Biochemist: The target is a phage replisome organiser N-terminal domain-containing protein, possibly just one domain of it, and the binder is a nanobody.

The target sequence is: MSDNRKYYYLKLKESYFDDDAIVLLESMQDGMLYSNILLKLYLKSLKYGGTLQLDENIPYTAQMIATITRQQVGTVERALQIFMKLGLVEPLDNGALYMSNIELFIGQSSTEGERKRRARMKISEHG

The starting nanobody is: QVQLVESGGGSVQAGGSLRLSCAASGRTRSIFALAWFRQAPGKERENVAVIRVLSDRTYYAESVKGRFTISRDNAKNTVYLQMNSLKPEDTAVYYCAAGLDYSDNPAGPGAYDYWGQGTQVTVSS

How does it sit on the target?

Structural biologist: The models give it no reliable placement. All structures and binding effects here are computed from modelled interfaces, not measured. Numbering runs sequentially along each chain, without an antibody scheme. Each mutant is compared with its parent, the best design so far.

Biochemist: What does Arg57Lys do in the nanobody's CDR2?

Structural biologist: It is predicted to be deleterious. The positive charge stays, but an amine replaces the broad guanidinium group. Neither version docks convincingly, so no contact explains the loss.

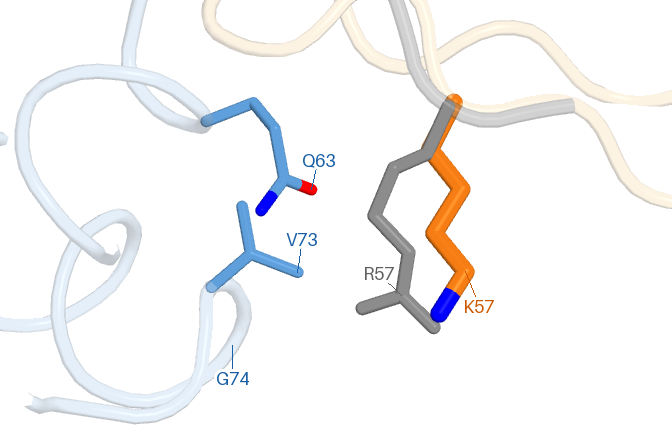
Arg57Lys near target Gln63, Val73 and Gly74, with the old side chain gray, the new one orange and target residues blue. Here and below, any dashes link polar atoms that lie close in one sampled model; the text counts only contacts that most of the models share.

Biochemist: And Asp104Tyr, in CDR3?

Structural biologist: Predicted binding is weaker. A small acid becomes a large aromatic residue, and the nanobody still finds no definite site.

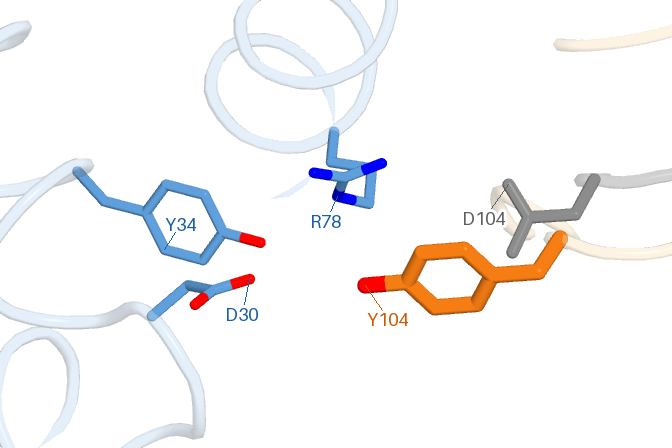
Asp104Tyr with target Asp30, Tyr34 and Arg78.

Biochemist: What about Asp101Ser/Tyr102His in the same loop?

Structural biologist: The pair is predicted to impair binding. It removes a negative charge and shrinks the neighbouring ring, but the placement stays uncertain and neither replacement can be singled out.

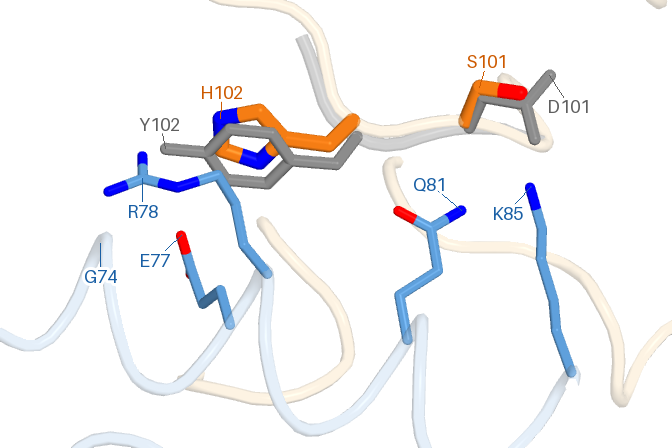
Asp101Ser/Tyr102His with target Glu77, Arg78, Gln81 and Lys85.

Biochemist: How does Asp56Gly fare in CDR2?

Structural biologist: It is predicted to be damaging. Glycine removes a charge and may loosen the loop, though there are no dependable contacts to check that against.

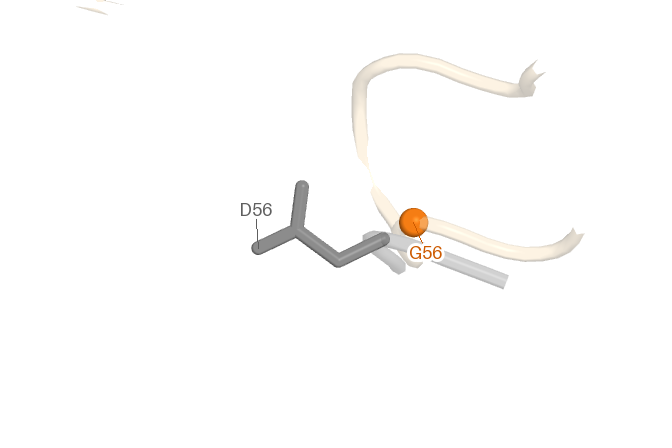
Asp56Gly, with no target residue close enough to be drawn.

Biochemist: And Arg52Met/Asp101Asn, spanning CDR2 and CDR3?

Structural biologist: Together they are predicted to be neutral. A positive and a negative charge both disappear, and the binding mode remains unresolved. Their separate effects could be small or could cancel, and the parent stays.

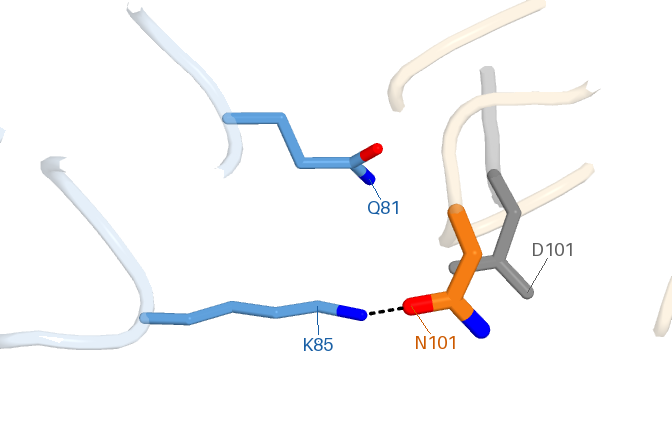
Asp101Asn with target Gln81 and Lys85.

Biochemist: What happens with Leu100Met/Asp101His in CDR3?

Structural biologist: Predicted binding is reduced. A branched hydrophobic side chain becomes a flexible one, and an acid becomes an imidazole. With no trustworthy complex, the cause is unclear.

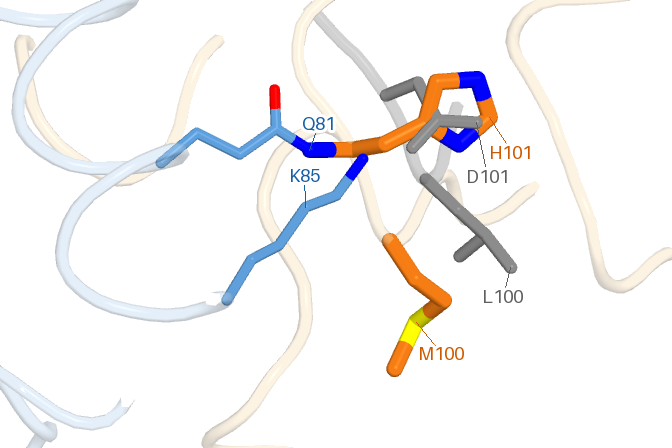
Leu100Met/Asp101His with target Gln81 and Lys85.

Biochemist: What about Arg57Phe?

Structural biologist: It is predicted to impair binding, and again the docking is uncertain. Neither lysine's charge nor phenylalanine's flat ring seems to stand in for arginine at this CDR2 position.

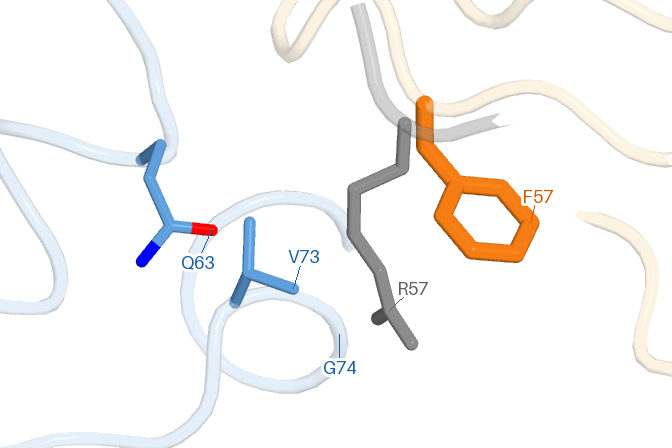
Arg57Phe with target Gln63, Val73 and Gly74.

Biochemist: And Gly108Pro, further along CDR3?

Structural biologist: This one is predicted to be deleterious. Proline restricts a backbone that glycine leaves free, which could disfavor a useful loop shape, but the models show no settled interface to support that.

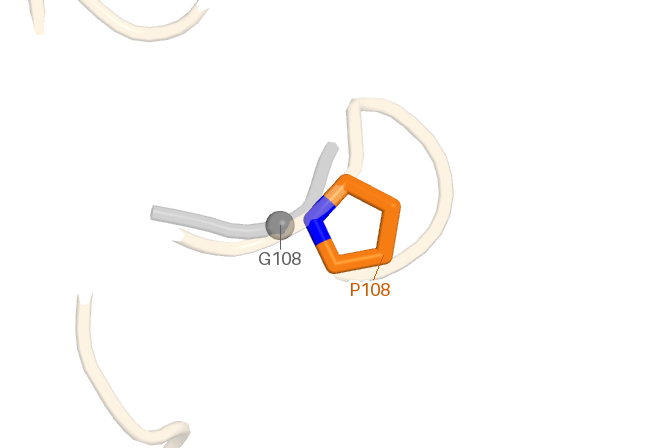
Gly108Pro, with the old binder laid onto the new pose and no target residue close enough to be drawn.

Biochemist: What does Arg52Ile do in CDR2?

Structural biologist: It is predicted to improve binding, and this mutant becomes the parent. The nanobody now takes a well-defined position on a target helix, with Ile52 resting against target Glu77. Nanobody Ser55 hydrogen-bonds to that glutamate, while nanobody Asp101 forms a salt bridge with target Lys85. Arginine might seem the natural partner for an acid, but glutamate also has a nonpolar stem, and a compact hydrophobic side chain probably fits against it better.

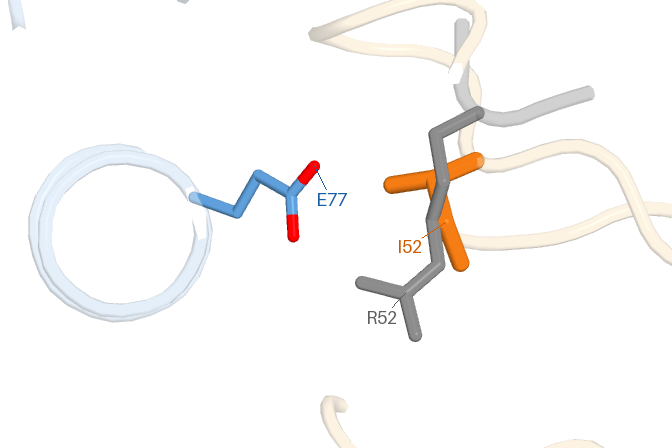
Arg52Ile with target Glu77.

Biochemist: How does Asp104Tyr behave on this parent?

Structural biologist: Predicted binding is much weaker. Asp104 has no persistent contact with the target, yet with tyrosine there the whole nanobody loses its defined placement. No lost contact of the aspartate explains that; perhaps this version of CDR3 cannot accommodate the ring.

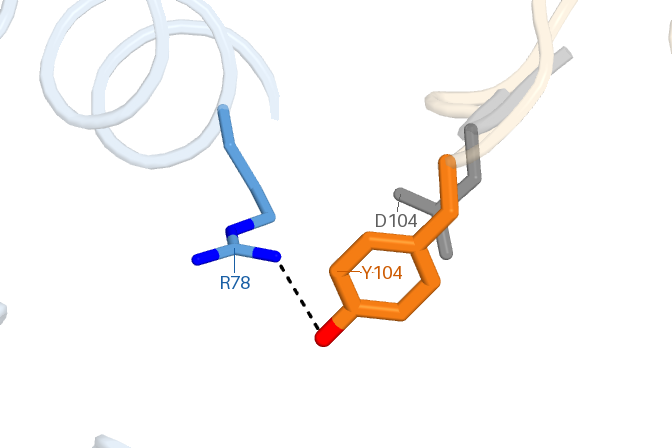
Asp104Tyr with target Arg78.

Biochemist: And Ser55Asn/Asp101Glu, in CDR2 and CDR3?

Structural biologist: The combination is predicted to be severely damaging. In the parent, Ser55 touches and hydrogen-bonds to target Glu77, and Asp101 pairs with target Lys85. The mutant has no reliable docking at all. Both replacements keep similar chemistry but lengthen the side chain, so reach may matter at one or both sites.

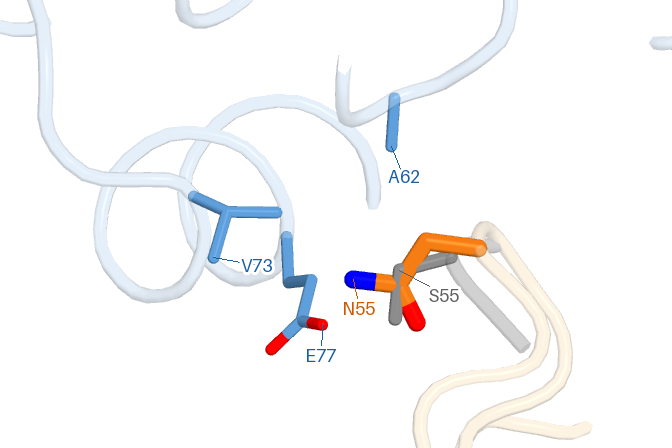
Ser55Asn with target Ala62, Val73 and Glu77, the mutant laid onto the parent's pose.

Biochemist: What about Ser30Phe/Leu54Ile, in CDR1 and CDR2?

Structural biologist: That pair is predicted to be beneficial and is carried forward. Nanobody Ser30 only grazes target Gln81, whereas Phe30 makes a backbone hydrogen bond to it and lies against target Met84 and Lys85. Leu54 meets target Leu80, and Ile54 keeps that contact while also reaching target Glu77 and Leu97. Nanobody Leu100 gains a backbone hydrogen bond to target Lys85 as well. Covering more nonpolar surface, including the lysine's carbon chain, plausibly helps, though the credit cannot be divided between the replacements.

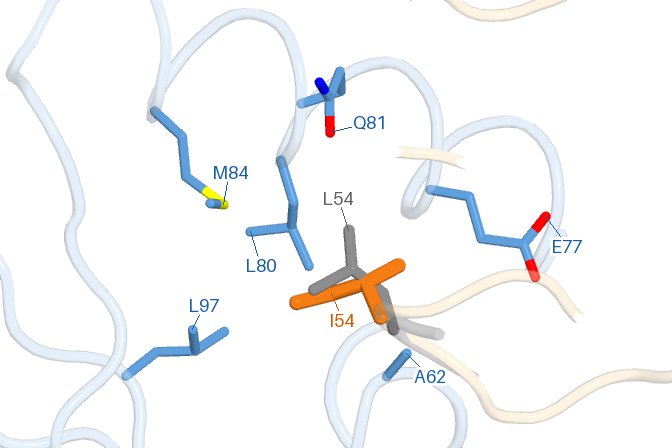
Leu54Ile with target Glu77, Leu80, Met84 and Leu97.

Biochemist: What comes of Ser55Gly/Asp101Thr?

Structural biologist: Predicted binding is sharply reduced. Glycine has no hydroxyl to offer target Glu77, threonine has no charge to pair with target Lys85, and the models no longer place the nanobody with confidence. As with the longer side chains, this suggests that at least one of these polar contacts is an anchor.

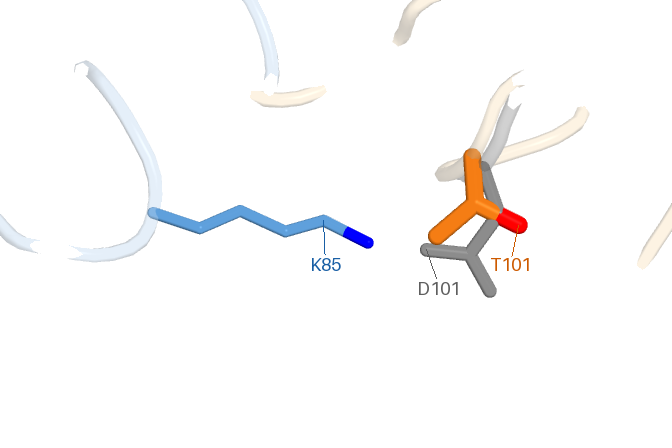
Asp101Thr with target Lys85, the mutant laid onto the parent's pose.

Biochemist: And Tyr102Ile/Asp104Tyr in CDR3?

Structural biologist: This is predicted to be strongly advantageous, and it becomes the parent. Tyr102 leans on target Arg78 and hydrogen-bonds to it. Ile102 gives up that bond but fits against target Arg78, Gln81 and Ile82. Where Asp104 has no lasting partner, Tyr104 lies against target Gln29, Asp30 and Arg78, and hydrogen-bonds to the Gln29 backbone, Asp30 and Tyr34. The interface thus extends from the helix onto a target loop. Nanobody Phe32 also gains contact with target Arg78, while Leu100 loses a backbone hydrogen bond to target Gln81.

Biochemist: Why would Asp104Tyr behave differently here?

Structural biologist: One inference is that the smaller Ile102 leaves room for Tyr104 beside target Arg78. However, this mutant also carries Phe30 and Ile54, which the earlier Asp104Tyr mutants lack, and Tyr102Ile never appears alone. The predicted gain belongs to the pair in this setting.

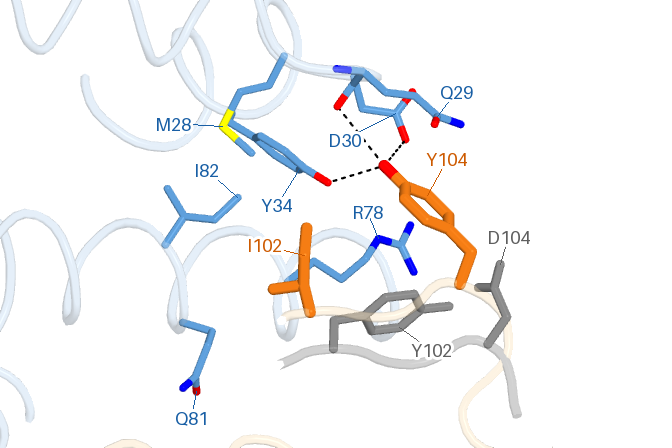
Tyr102Ile/Asp104Tyr with target Gln29, Asp30, Tyr34, Arg78, Gln81 and Ile82.

Biochemist: What does Ile52Lys do in CDR2?

Structural biologist: It is predicted to impair binding greatly. Lysine still touches target Glu77, as isoleucine does, but forms no salt bridge, and the nanobody shifts. Its Phe30 loses the backbone hydrogen bond to target Gln81 and the contact with Lys85, while Phe32 leaves target Glu77 and gains Met84. New contacts from nanobody Asp101 to target Gln81, and from Ile102 to target Glu77, apparently do not compensate. Like the original arginine, a long positive side chain seems to suit this spot poorly.

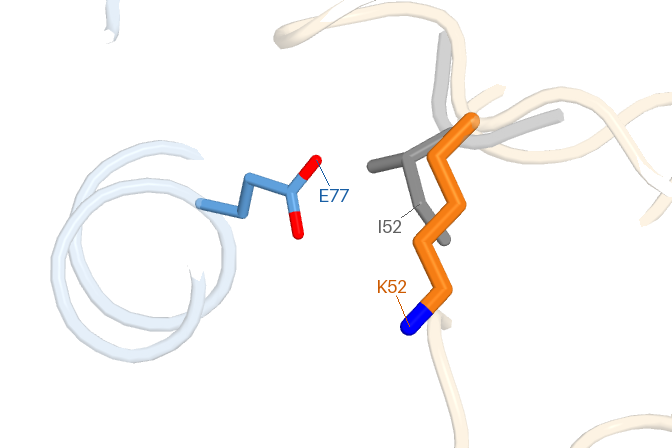
Ile52Lys with target Glu77.

Biochemist: And Arg57Pro, also in CDR2?

Structural biologist: Predicted binding is far weaker. The parent's Arg57 rests on target Val73 and makes a salt bridge with target Glu77, whereas the proline mutant has no clear binding mode. Proline cannot pair with the acid and may distort the loop. Since lysine and phenylalanine are also disfavored in the starting design, arginine's combination of reach and guanidinium chemistry may be what counts.

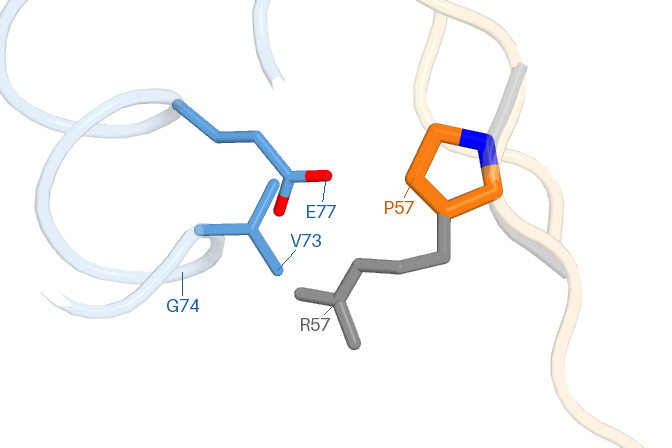
Arg57Pro with target Val73, Gly74 and Glu77, the mutant laid onto the parent's pose.

Biochemist: What about Phe30Tyr/Tyr104Glu, in CDR1 and CDR3?

Structural biologist: The two together are predicted to be highly deleterious. Nanobody Tyr30 keeps the phenylalanine's contacts with target Gln81, Met84 and Lys85. Glu104 still touches target Arg78, but loses the tyrosine's hydrogen bonds to target Gln29, Asp30 and Tyr34, and brings its negative charge close to that aspartate. Lost bonds and repulsion make position 104 the likelier cause, although this mutant does not isolate it.

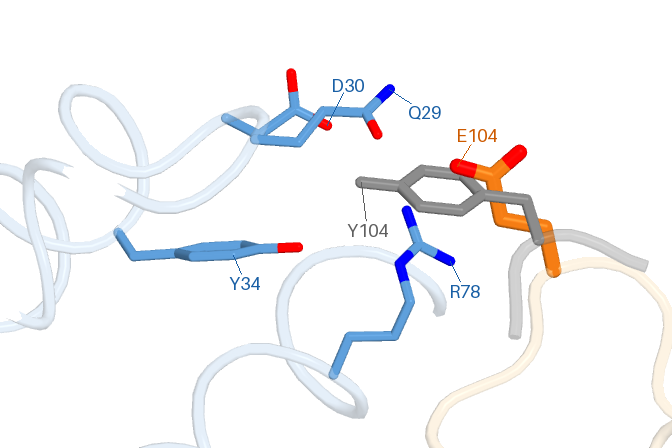
Tyr104Glu with target Gln29, Asp30, Tyr34 and Arg78.

Biochemist: And Ile52Tyr/Tyr104His, in CDR2 and CDR3?

Structural biologist: Predicted binding is greatly reduced. Ile52's contact with target Glu77 and Tyr104's network around target Asp30 give way to an uncertain docking. Tyrosine may be too bulky at 52, and histidine too short to reproduce the hydrogen bonds at 104. Either or both could be responsible.

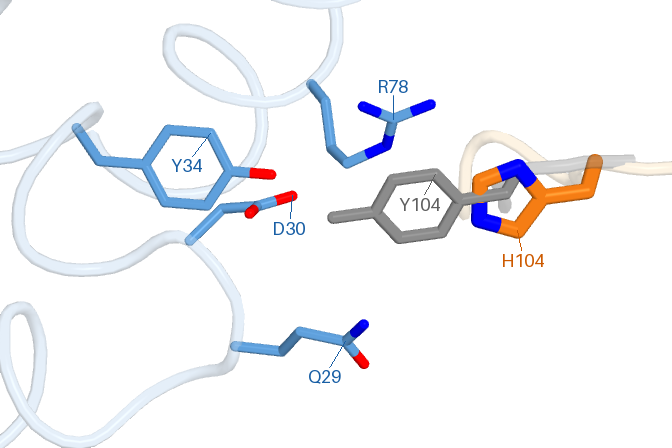
Tyr104His with target Gln29, Asp30, Tyr34 and Arg78.

Biochemist: Which design comes out best overall?

Structural biologist: The one carrying Ser30Phe/Arg52Ile/Leu54Ile/Tyr102Ile/Asp104Tyr. Its predicted binding is far stronger than the starting nanobody's, and its interface is modelled with confidence.

Its sequence is: QVQLVESGGGSVQAGGSLRLSCAASGRTRFIFALAWFRQAPGKERENVAVIIVISDRTYYAESVKGRFTISRDNAKNTVYLQMNSLKPEDTAVYYCAAGLDISYNPAGPGAYDYWGQGTQVTVSS

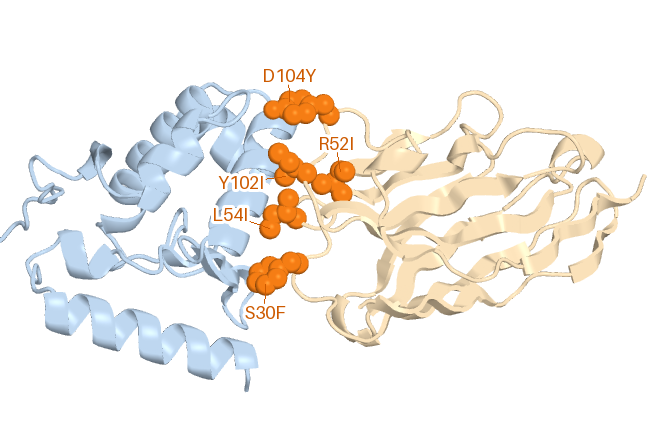
The whole final complex, with the target pale blue, the nanobody pale orange and side chains that differ from the start as orange spheres.

Biochemist: So what does this target want from a binder?

Structural biologist: The predictions favor covering the helical surface from target Val73 to Lys85 with nonpolar side chains, secured by well-placed polar ones. Around target Glu77, that means compact hydrophobic Ile52 and Ile54, the latter also touching target Leu80, with a short hydroxyl at nanobody position 55 and arginine at 57 supplying the hydrogen bond and salt bridge.

Further along, they favor an aromatic ring at nanobody position 30 against target Met84 and Lys85, with Asp101 pairing with that lysine and Leu100 adding a backbone hydrogen bond. Nanobody Phe32 and Ile102 cover target Arg78 and Gln81, and Tyr104, in company with Ile102, reaches target Gln29, Asp30 and Tyr34.

They disfavor long positive side chains at nanobody position 52, replacing Arg57, and changing Ser55 and Asp101 together. More tentatively, they argue against a bulky ring at 52, an acid or histidine in place of Tyr104, and tyrosines at both 102 and 104. A charged target residue does not always call for an opposite charge: here the models often favor a hydrophobic side chain against its stem.